Side-chain swaps in a nanobody against an ABM domain protein

The target was an ABM domain-containing protein from Pseudomonadota, and the sequence used may represent a single domain of it.

Target sequence: MFTTLAEVEIGDLGQFLSIFATDGRMKREAHGSLGAEVLSAVDGPDRVMVLIDWRDEDAYNAFLADPSVPPTMARGGAKGRPRFTPMKRAGRFAA

Starting nanobody (VHH) sequence: QVQLQESGGGLVQPGGSLRLSCAASGFTINDYWMYWVRQAPEKGLEWVSTIKAGTNGTYYKDSVKGRFTVSRDNAKNTLYLQMNSLKPEDAAQYYCAKSKEPDTDGFVDLDDDIYRGQGTQVTVSS

Folding the sequences together gives this model.
Amino acid sequence: MFTTLAEVEIGDLGQFLSIFATDGRMKREAHGSLGAEVLSAVDGPDRVMVLIDWRDEDAYNAFLADPSVPPTMARGGAKGRPRFTPMKRAGRFAA
Amino acid sequence: QVQLQESGGGLVQPGGSLRLSCAASGFTINDYWMYWVRQAPEKGLEWVSTIKAGTNGTYYKDSVKGRFTVSRDNAKNTLYLQMNSLKPEDAAQYYCAKSKEPDTDGFVDLDDDIYRGQGTQVTVSS
Repeated sequence: MFTTLAEVEIGDLGQFLSIFATDGRMKREAHGSLGAEVLSAVDGPDRVMVLIDWRDEDAYNAFLADPSVPPTMARGGAKGRPRFTPMKRAGRFAA
Repeated sequence: QVQLQESGGGLVQPGGSLRLSCAASGFTINDYWMYWVRQAPEKGLEWVSTIKAGTNGTYYKDSVKGRFTVSRDNAKNTLYLQMNSLKPEDAAQYYCAKSKEPDTDGFVDLDDDIYRGQGTQVTVSS
């Protein structure tokens, strides 16, 4: 499993989530995404942080190499290229 | 003047093979991410394969993995797509394309940031 954090400015959270859950989901599933979580700061609603789990690093690189992905994100109101950061899930804790 | 010229399409039986070529002029293909995309009638462009600028890194749509191989010959400035085990759903107009900028790190927009040739037709008859 390989995890990335994507950070990108957006125009509207509702528009972003609508596309993320439909066409965006199809793109992630096509490249072996295992799931995703979307976070937006309470006082910064024009930016999202997305944790995405991939089957492996090769799946993530194929997602980056697919030129149909950027226009799908643009339909969700993404402003520019997301910043992608490889991440390690160090723990998940109750409370 | 940048030019991409696809060739090698034709009629083939299911299970057959074709090798597409894309002759490039006006730029050095090794400096750019290169793409194969295809379009079936009444459908949008569909990504098929990518080869990174430089020496390594090939990527494929899941439905063609193991059947298609993208490569390039830098001495001939030519991109190739070897297509094996062809299926009726592979029938389309195939285009090669280049990234707009050299040395990108991926995330290239199909509608905005690539240039493509006129294409070559692949027909798979059953």

Residues are numbered sequentially along each chain, without an antibody numbering scheme. The site centred on the target's stretch from Asn61 to Met73, where two helical segments were joined by a short loop at Asp66 and Pro67. It also took in the target's His31 on a helix, Arg81 and Pro82 in a loop, and Phe84 on a strand. Much of this surface was nonpolar, with several prolines.

Nothing was measured at the bench: every structure and outcome here was a computed prediction. Each variant made one swap in the template, meaning the best design up to that point, and was compared with it.

1. The swap D105Y put a tyrosine in the binder's CDR3, where Asp105 had formed a salt bridge with the target's Arg81. Binding was predicted to be greatly diminished by it, and the template was kept. The variant could not be placed reliably on the target, so its contacts were unknown. Tyrosine is neutral and much larger than aspartate, making the loss of the charge pair a plausible cause.

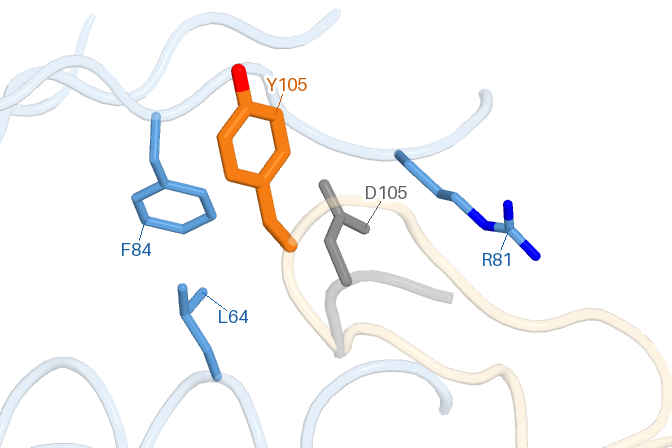
D105Y beside the target's Leu64, Arg81 and Phe84, with the old side chain in gray, the new one in orange and target residues in blue. Each close-up shows one of several predicted models, with close polar atoms joined by dashes; some don't hold up in repeat predictions, and the text doesn't count them.

2. In the binder's CDR1, Tyr35 rested against the target's Pro67. Following Y35R, predicted binding was sharply reduced, and the swap was dropped. No dependable model of the complex emerged. An aromatic ring offers a flat face that suits a proline ring, and a flexible, charged arginine was probably a poor substitute for it.

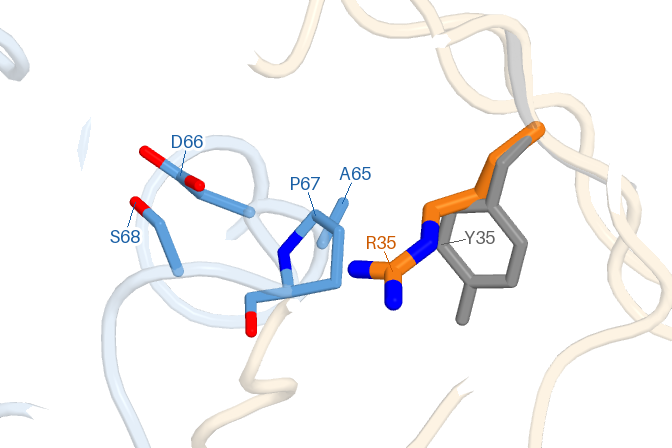
Y35R overlaid on the template's pose, with the target's Ala65, Asp66, Pro67 and Ser68.

3. V108F enlarged the binder's Val108, a CDR3 residue that only grazed the target's Pro67 and Pro70. The expected effect on affinity was strongly detrimental, so valine stayed. The binding geometry became uncertain. A light contact does not always mean there is room to spare, and the phenyl ring may have crowded the prolines or disturbed the shape of CDR3.

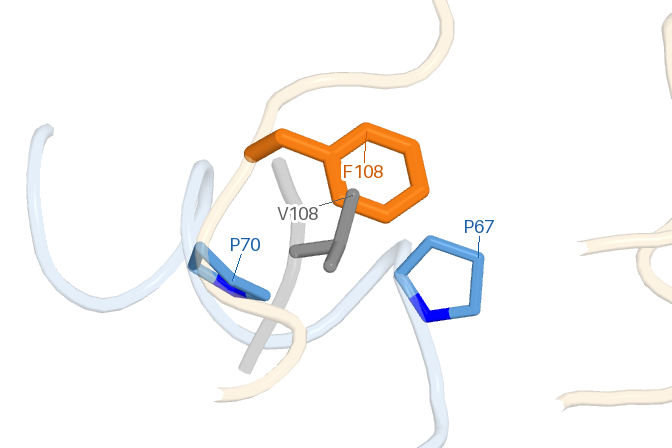
V108F with the target's Pro67 and Pro70.

4. Here D105V was examined, exchanging the binder's salt-bridge partner for target Arg81 for a small, branched hydrophobic residue. Modelled binding was severely diminished by it, and Asp105 was retained. The variant had no trustworthy position on the target. Since valine fared as badly as tyrosine, excess bulk alone was an unlikely explanation, and the missing carboxylate was the simpler one.

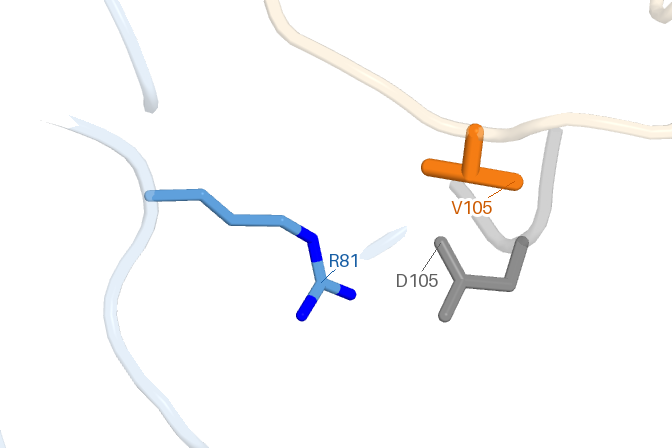
D105V overlaid on the template's pose, with the target's Arg81.

5. The binder's Thr50, in CDR2, lay against the target's Ala65 and hydrogen-bonded to its backbone. Following T50Y, computed binding was much reduced, and the template stood. No convincing bound arrangement was found. Both side chains carry a hydroxyl, but tyrosine holds it much farther from the main chain, so it probably could neither keep the hydrogen bond nor fit the space.

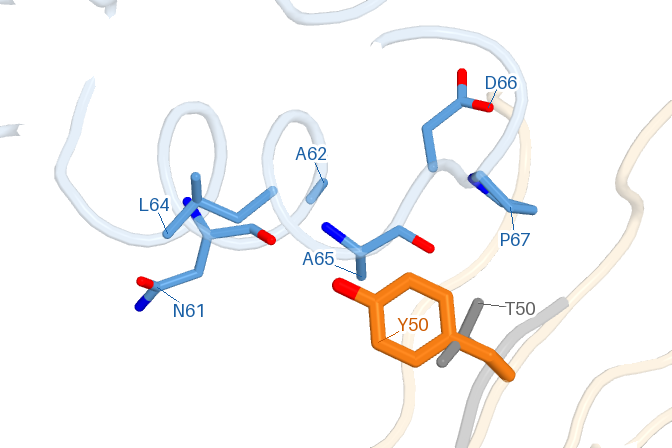
T50Y overlaid on the template's pose, with the target's Asn61, Ala62 and Leu64 through Pro67.

6. Y35L replaced the binder's CDR1 ring that touched target Pro67 with an aliphatic side chain. The predicted effect on affinity was highly detrimental, and Tyr35 remained. The complex was too uncertain for its contacts to be read. Leucine adds no charge, so the result suggested that hydrophobicity was not enough here and that tyrosine's shape or reach mattered.

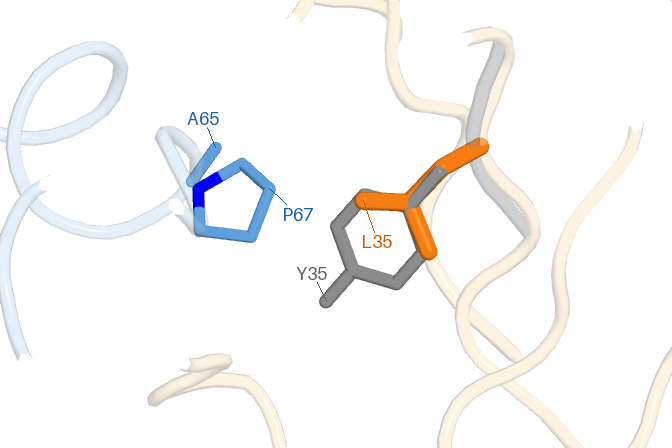
Y35L overlaid on the template's pose, with the target's Ala65 and Pro67.

7. With Y35H, a smaller aromatic ring took the place of the binder's tyrosine against target Pro67. Binding was predicted to be greatly diminished by it, and the swap was set aside. Again the nanobody could not be positioned with confidence. Histidine is shorter and more polar than tyrosine. Taken with arginine and leucine, it pointed to a need for the broader ring, its hydroxyl, or both.

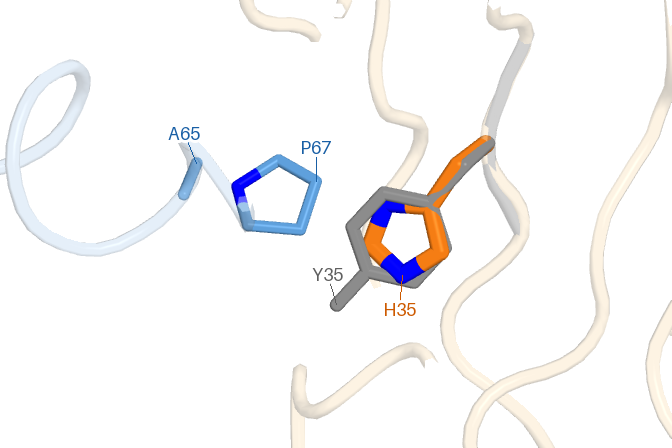
Y35H overlaid on the template's pose, near the target's Ala65 and Pro67.

8. In CDR2, the binder's Tyr59 lay along a target helix, touching Asn61, Ala62 and Ala65. Following Y59I, predicted binding was essentially unaltered, and the template kept its tyrosine. Ile59 still met the alanines but no longer reached Asn61. Elsewhere, the binder's Trp33 lost contact with target Ala65, and its Phe107 lost both a backbone hydrogen bond to target Leu64 and contact with target Val69. Isoleucine may have covered the alanines well enough, though the contacts did not explain why these losses cost so little.

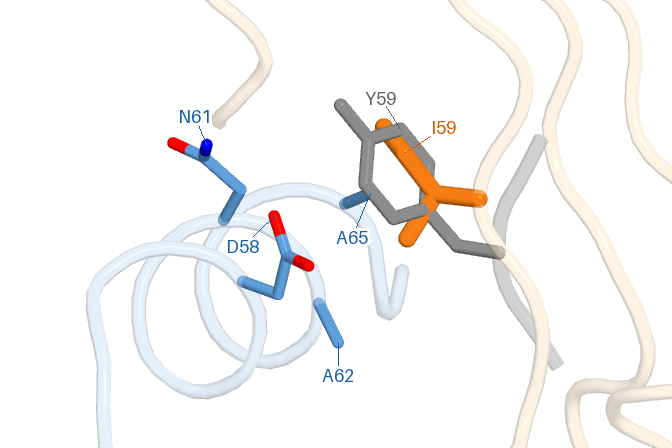
Y59I with the target's Asp58, Asn61, Ala62 and Ala65.

9. F107Y added a hydroxyl to the binder's Phe107. This CDR3 residue sat among the target's Leu64, Val69, Pro70, Met73, Arg81, Pro82 and Phe84, and shared a backbone hydrogen bond with Leu64. The expected effect on affinity was strongly beneficial, and the variant became the template. Tyr107 kept the backbone bond and most of the packing, although it no longer touched Val69 or Met73. A polar tip may suit a pocket bordered by an arginine and loop backbone, but no new hydrogen bond from the hydroxyl was seen to confirm that.

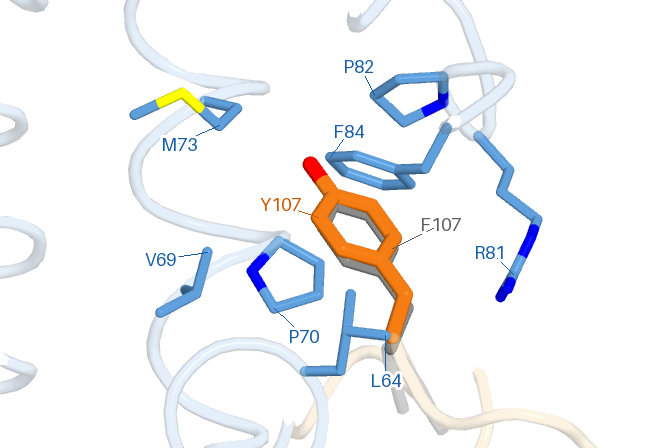
F107Y among the target's Leu64, Val69, Pro70, Met73, Arg81, Pro82 and Phe84.

10. Here Y107M was examined, putting a flexible chain where the binder's tyrosine had contacted the target's Leu64, Pro70, Arg81, Pro82 and Phe84. Computed binding was sharply diminished by it, so Tyr107 stayed. Met107 preserved the backbone bond with Leu64, traded contact with Pro82 for target Met73, and hydrogen-bonded through its own backbone to Arg81. A similar set of neighbours thus hid a large difference, perhaps because methionine has neither a rigid ring nor a side-chain hydrogen-bond donor.

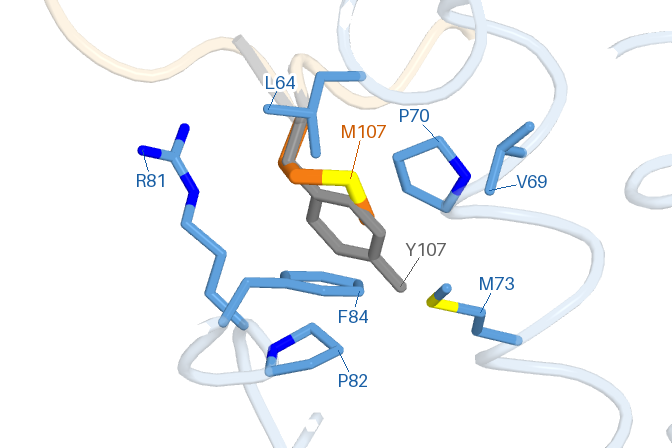
Y107M with the target's Leu64, Val69, Pro70, Met73, Arg81, Pro82 and Phe84.

11. In this template, the binder's Asp109 in CDR3 leaned on the target's Pro70 and Pro71. Following D109V, modelled binding was greatly reduced, and the swap was not kept. Val109 touched only Pro70. The binder's Leu110 also lost its backbone hydrogen bond with target Pro67, and its Asp111 came away from Pro71. Valine might seem a natural partner for prolines, but these neighbouring losses suggested that aspartate helped hold this part of CDR3 in shape.

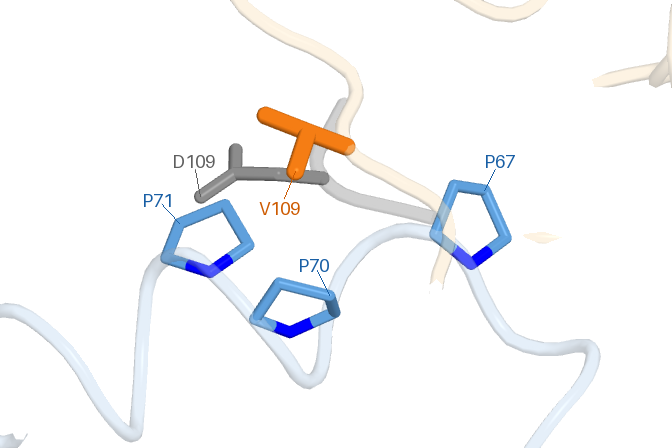
D109V with the target's Pro67, Pro70 and Pro71.

12. G106Q gave a side chain to the binder's Gly106, whose backbone in CDR3 was hydrogen-bonded to the target's Arg81. The predicted effect on affinity was detrimental, and glycine was retained. Gln106 lacked that bond and merely brushed target Leu64. The binder's Tyr107 lost its backbone bond with Leu64, while its Leu110 gained contact with target Ser68. Glycine permits close approaches and backbone angles that other residues resist, so the swap probably shifted the loop.

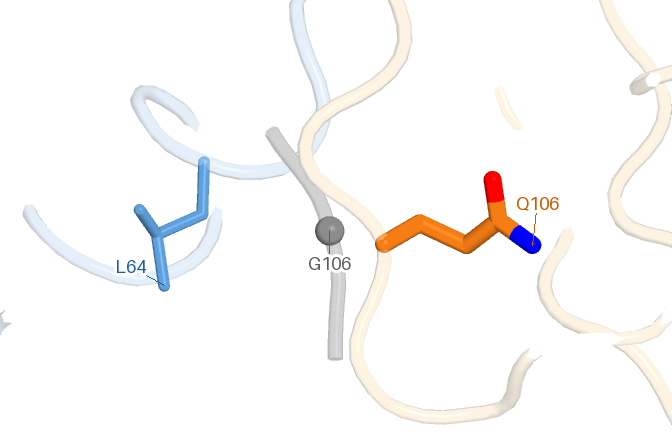
G106Q beside the target's Leu64.

13. The swap K100L changed the binder's Lys100, a CDR3 residue with no persistent contact with the target. Binding was predicted to be enhanced by it, and Leu100 joined Tyr107 in the template. Leucine made no lasting contact either, so the interface offered no direct explanation. Removing a charge or improving packing within the nanobody might have steadied CDR3.

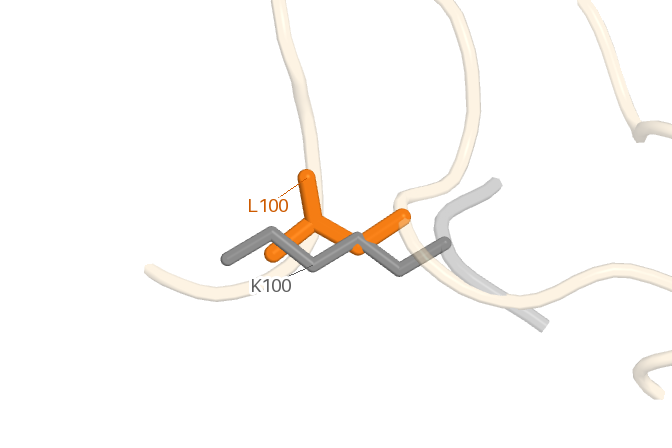
K100L in the binder, with no target residue near enough to be drawn.

14. The binder's Tyr59 still spanned the target's Asn61, Ala62 and Ala65. Following Y59T, predicted binding was much reduced, and the template was unchanged. Thr59 touched only the alanines. The binder's Tyr107 lost its backbone bond and packing with target Leu64, along with a Val69 contact present in this template, while the binder's Asp105 regained a salt bridge to target Arg81 that had lapsed. Isoleucine had been tolerated with the same local contacts, albeit in an earlier template, so threonine may have been too small or too polar to cover the helix.

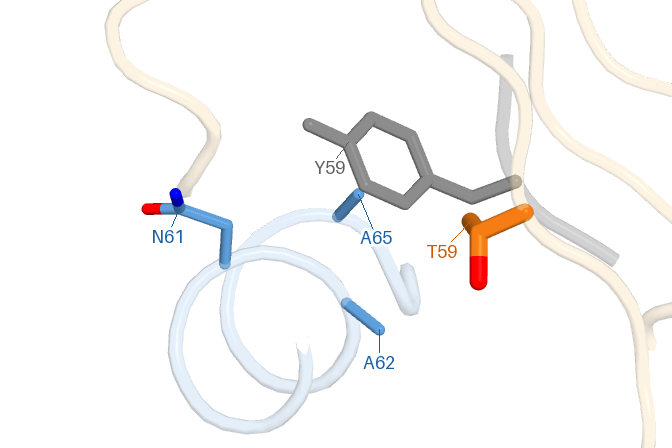
Y59T with the target's Asn61, Ala62 and Ala65.

15. G57K placed a long, positively charged side chain at the binder's Gly57, a CDR2 position that did not consistently touch the target. The computed effect on affinity was beneficial, and the swap was carried forward. Lys57 had no stable partner on the target either, but the salt bridge between binder Asp105 and target Arg81 reappeared. Any benefit was probably indirect, and the bridge alone was a doubtful explanation because it had also returned with Y59T.

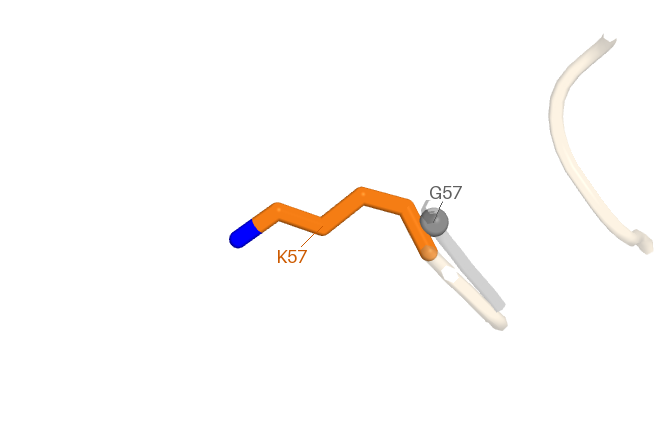
G57K in the binder, with no target residue close enough to be shown.

16. Here G106I was examined, adding a branched hydrophobic side chain at the binder glycine whose backbone bonded to target Arg81. Modelled binding was severely diminished by it, and Gly106 stayed. No reliable placement on the target was obtained. Isoleucine branches next to the backbone and restricts it more than glutamine does, which fitted the idea that this part of the loop needed glycine's freedom or small size.

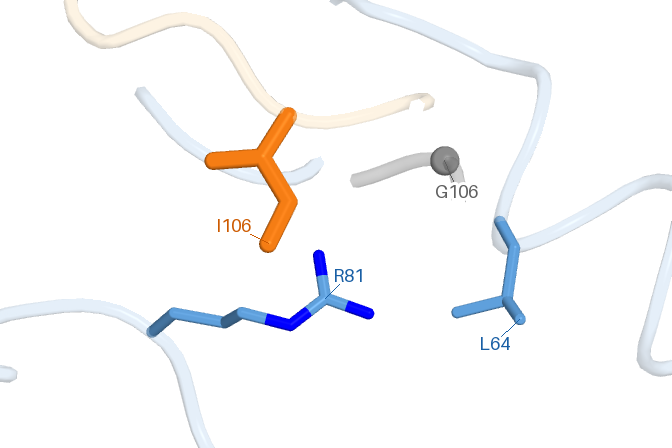
G106I overlaid on the template's pose, with the target's Leu64 and Arg81.

17. The binder's Tyr107 now nestled against the target's Leu64, Val69, Pro70, Arg81, Pro82 and Phe84, with its backbone bonded to Leu64. Following Y107W, predicted binding was about the same, so tyrosine remained in the template. Trp107 kept all those interactions and also reached the target's Phe63 and Met73. Like tyrosine, tryptophan combines an aromatic face with a hydrogen-bond donor, which may be why it could stand in. Its wider reach brought no clear advantage.

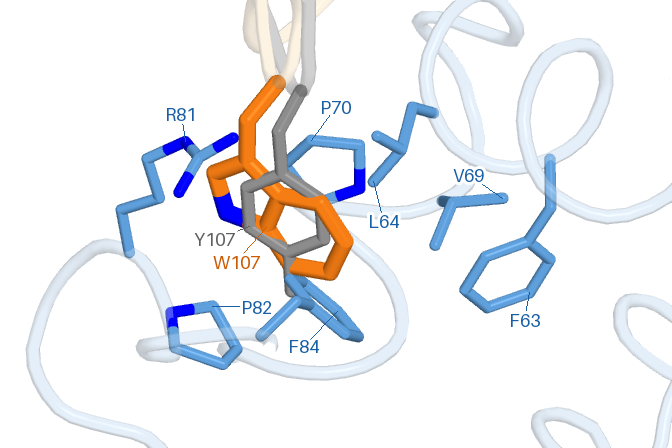
Y107W among the target's Phe63, Leu64, Val69, Pro70, Arg81, Pro82 and Phe84.

18. L110D introduced a negative charge at the binder's Leu110, a CDR3 residue that pressed against the target's Pro67 and shared a backbone hydrogen bond with it. The expected effect on affinity was strongly detrimental, and leucine was kept. The bound structure could not be modelled with any certainty. Burying a carboxylate against proline strips away its water without supplying a partner, a likely penalty on top of the lost hydrophobic contact.

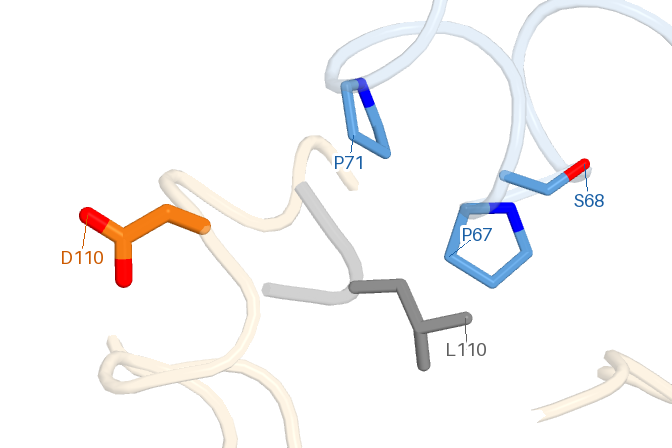
L110D overlaid on the template's pose, with the target's Pro67, Ser68 and Pro71.

19. With Y107Q, an amide replaced the binder's ring in the pocket formed by the target's Leu64, Val69, Pro70, Arg81, Pro82 and Phe84. Binding was predicted to be diminished by it, and Tyr107 was retained. Gln107 kept the backbone bond with Leu64 but lost packing against Val69, Pro70 and Pro82. It gained hydrogen bonds from its backbone to Arg81 and from its side chain to the backbone of Pro82. The latter may have partly offset the missing ring, since the drop was milder than that for methionine in an earlier template.

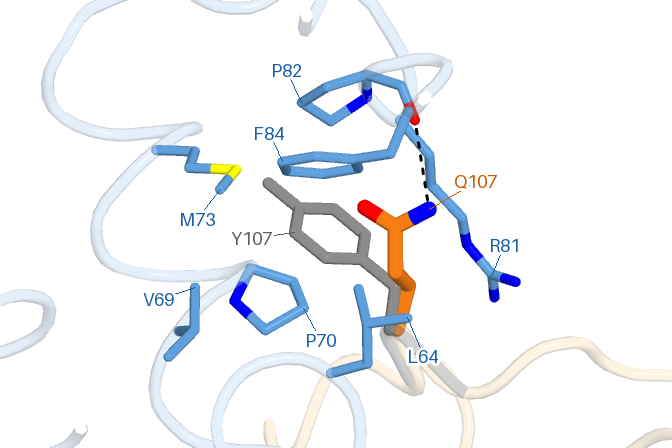
Y107Q with the target's Leu64, Val69, Pro70, Met73, Arg81, Pro82 and Phe84.

The best design overall was variant 15, which carried G57K, K100L and F107Y and was predicted to bind far better than the starting nanobody. Its interface was modelled with confidence.

Final sequence: QVQLQESGGGLVQPGGSLRLSCAASGFTINDYWMYWVRQAPEKGLEWVSTIKAGTNKTYYKDSVKGRFTVSRDNAKNTLYLQMNSLKPEDAAQYYCAKSLEPDTDGYVDLDDDIYRGQGTQVTVSS

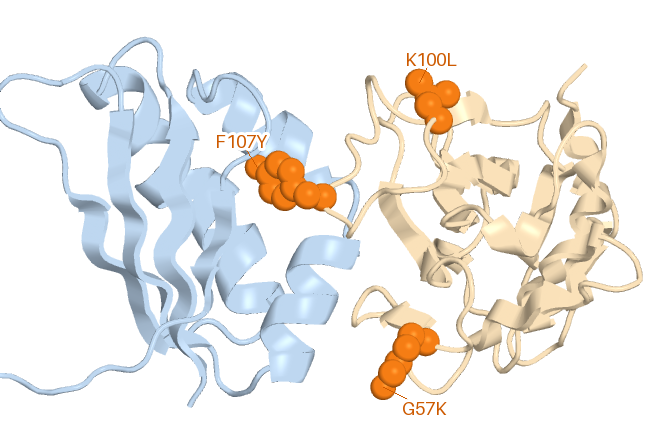
The whole final complex, with the target in pale blue, the binder in pale orange and the side chains that differ from the start as orange spheres.

Against this target, the predictions favored a CDR3 that filled the pocket between the target's Leu64, Pro70, Arg81, Pro82 and Phe84 with an aromatic side chain bearing a polar group. At binder position 107, tyrosine and tryptophan served about equally, while phenylalanine, methionine and glutamine fell short of tyrosine. Around that anchor, the predictions favored the binder's Asp105 within reach of target Arg81, a glycine at 106, a compact valine at 108 and an aspartate at 109.

They also favored enclosing the target's Pro67 with the binder's Tyr35 and Leu110, alongside the framework residue Trp47, which was never varied. Over the target helix bearing Ala62 and Ala65, the preferred binder residues were a small, hydrogen-bonding threonine at 50 and a sizeable, largely nonpolar side chain at 59, either tyrosine or isoleucine. The binder's Lys57 and Leu100 improved predicted binding without steadily touching the target, for reasons that remained unclear.

The swaps to avoid, by these predictions, were those that added bulk at binder positions 50, 106 or 108, put a charge against target Pro67, replaced the binder's Tyr35, shrank position 59 to threonine, or traded the aspartates at 105 and 109 for hydrophobic residues.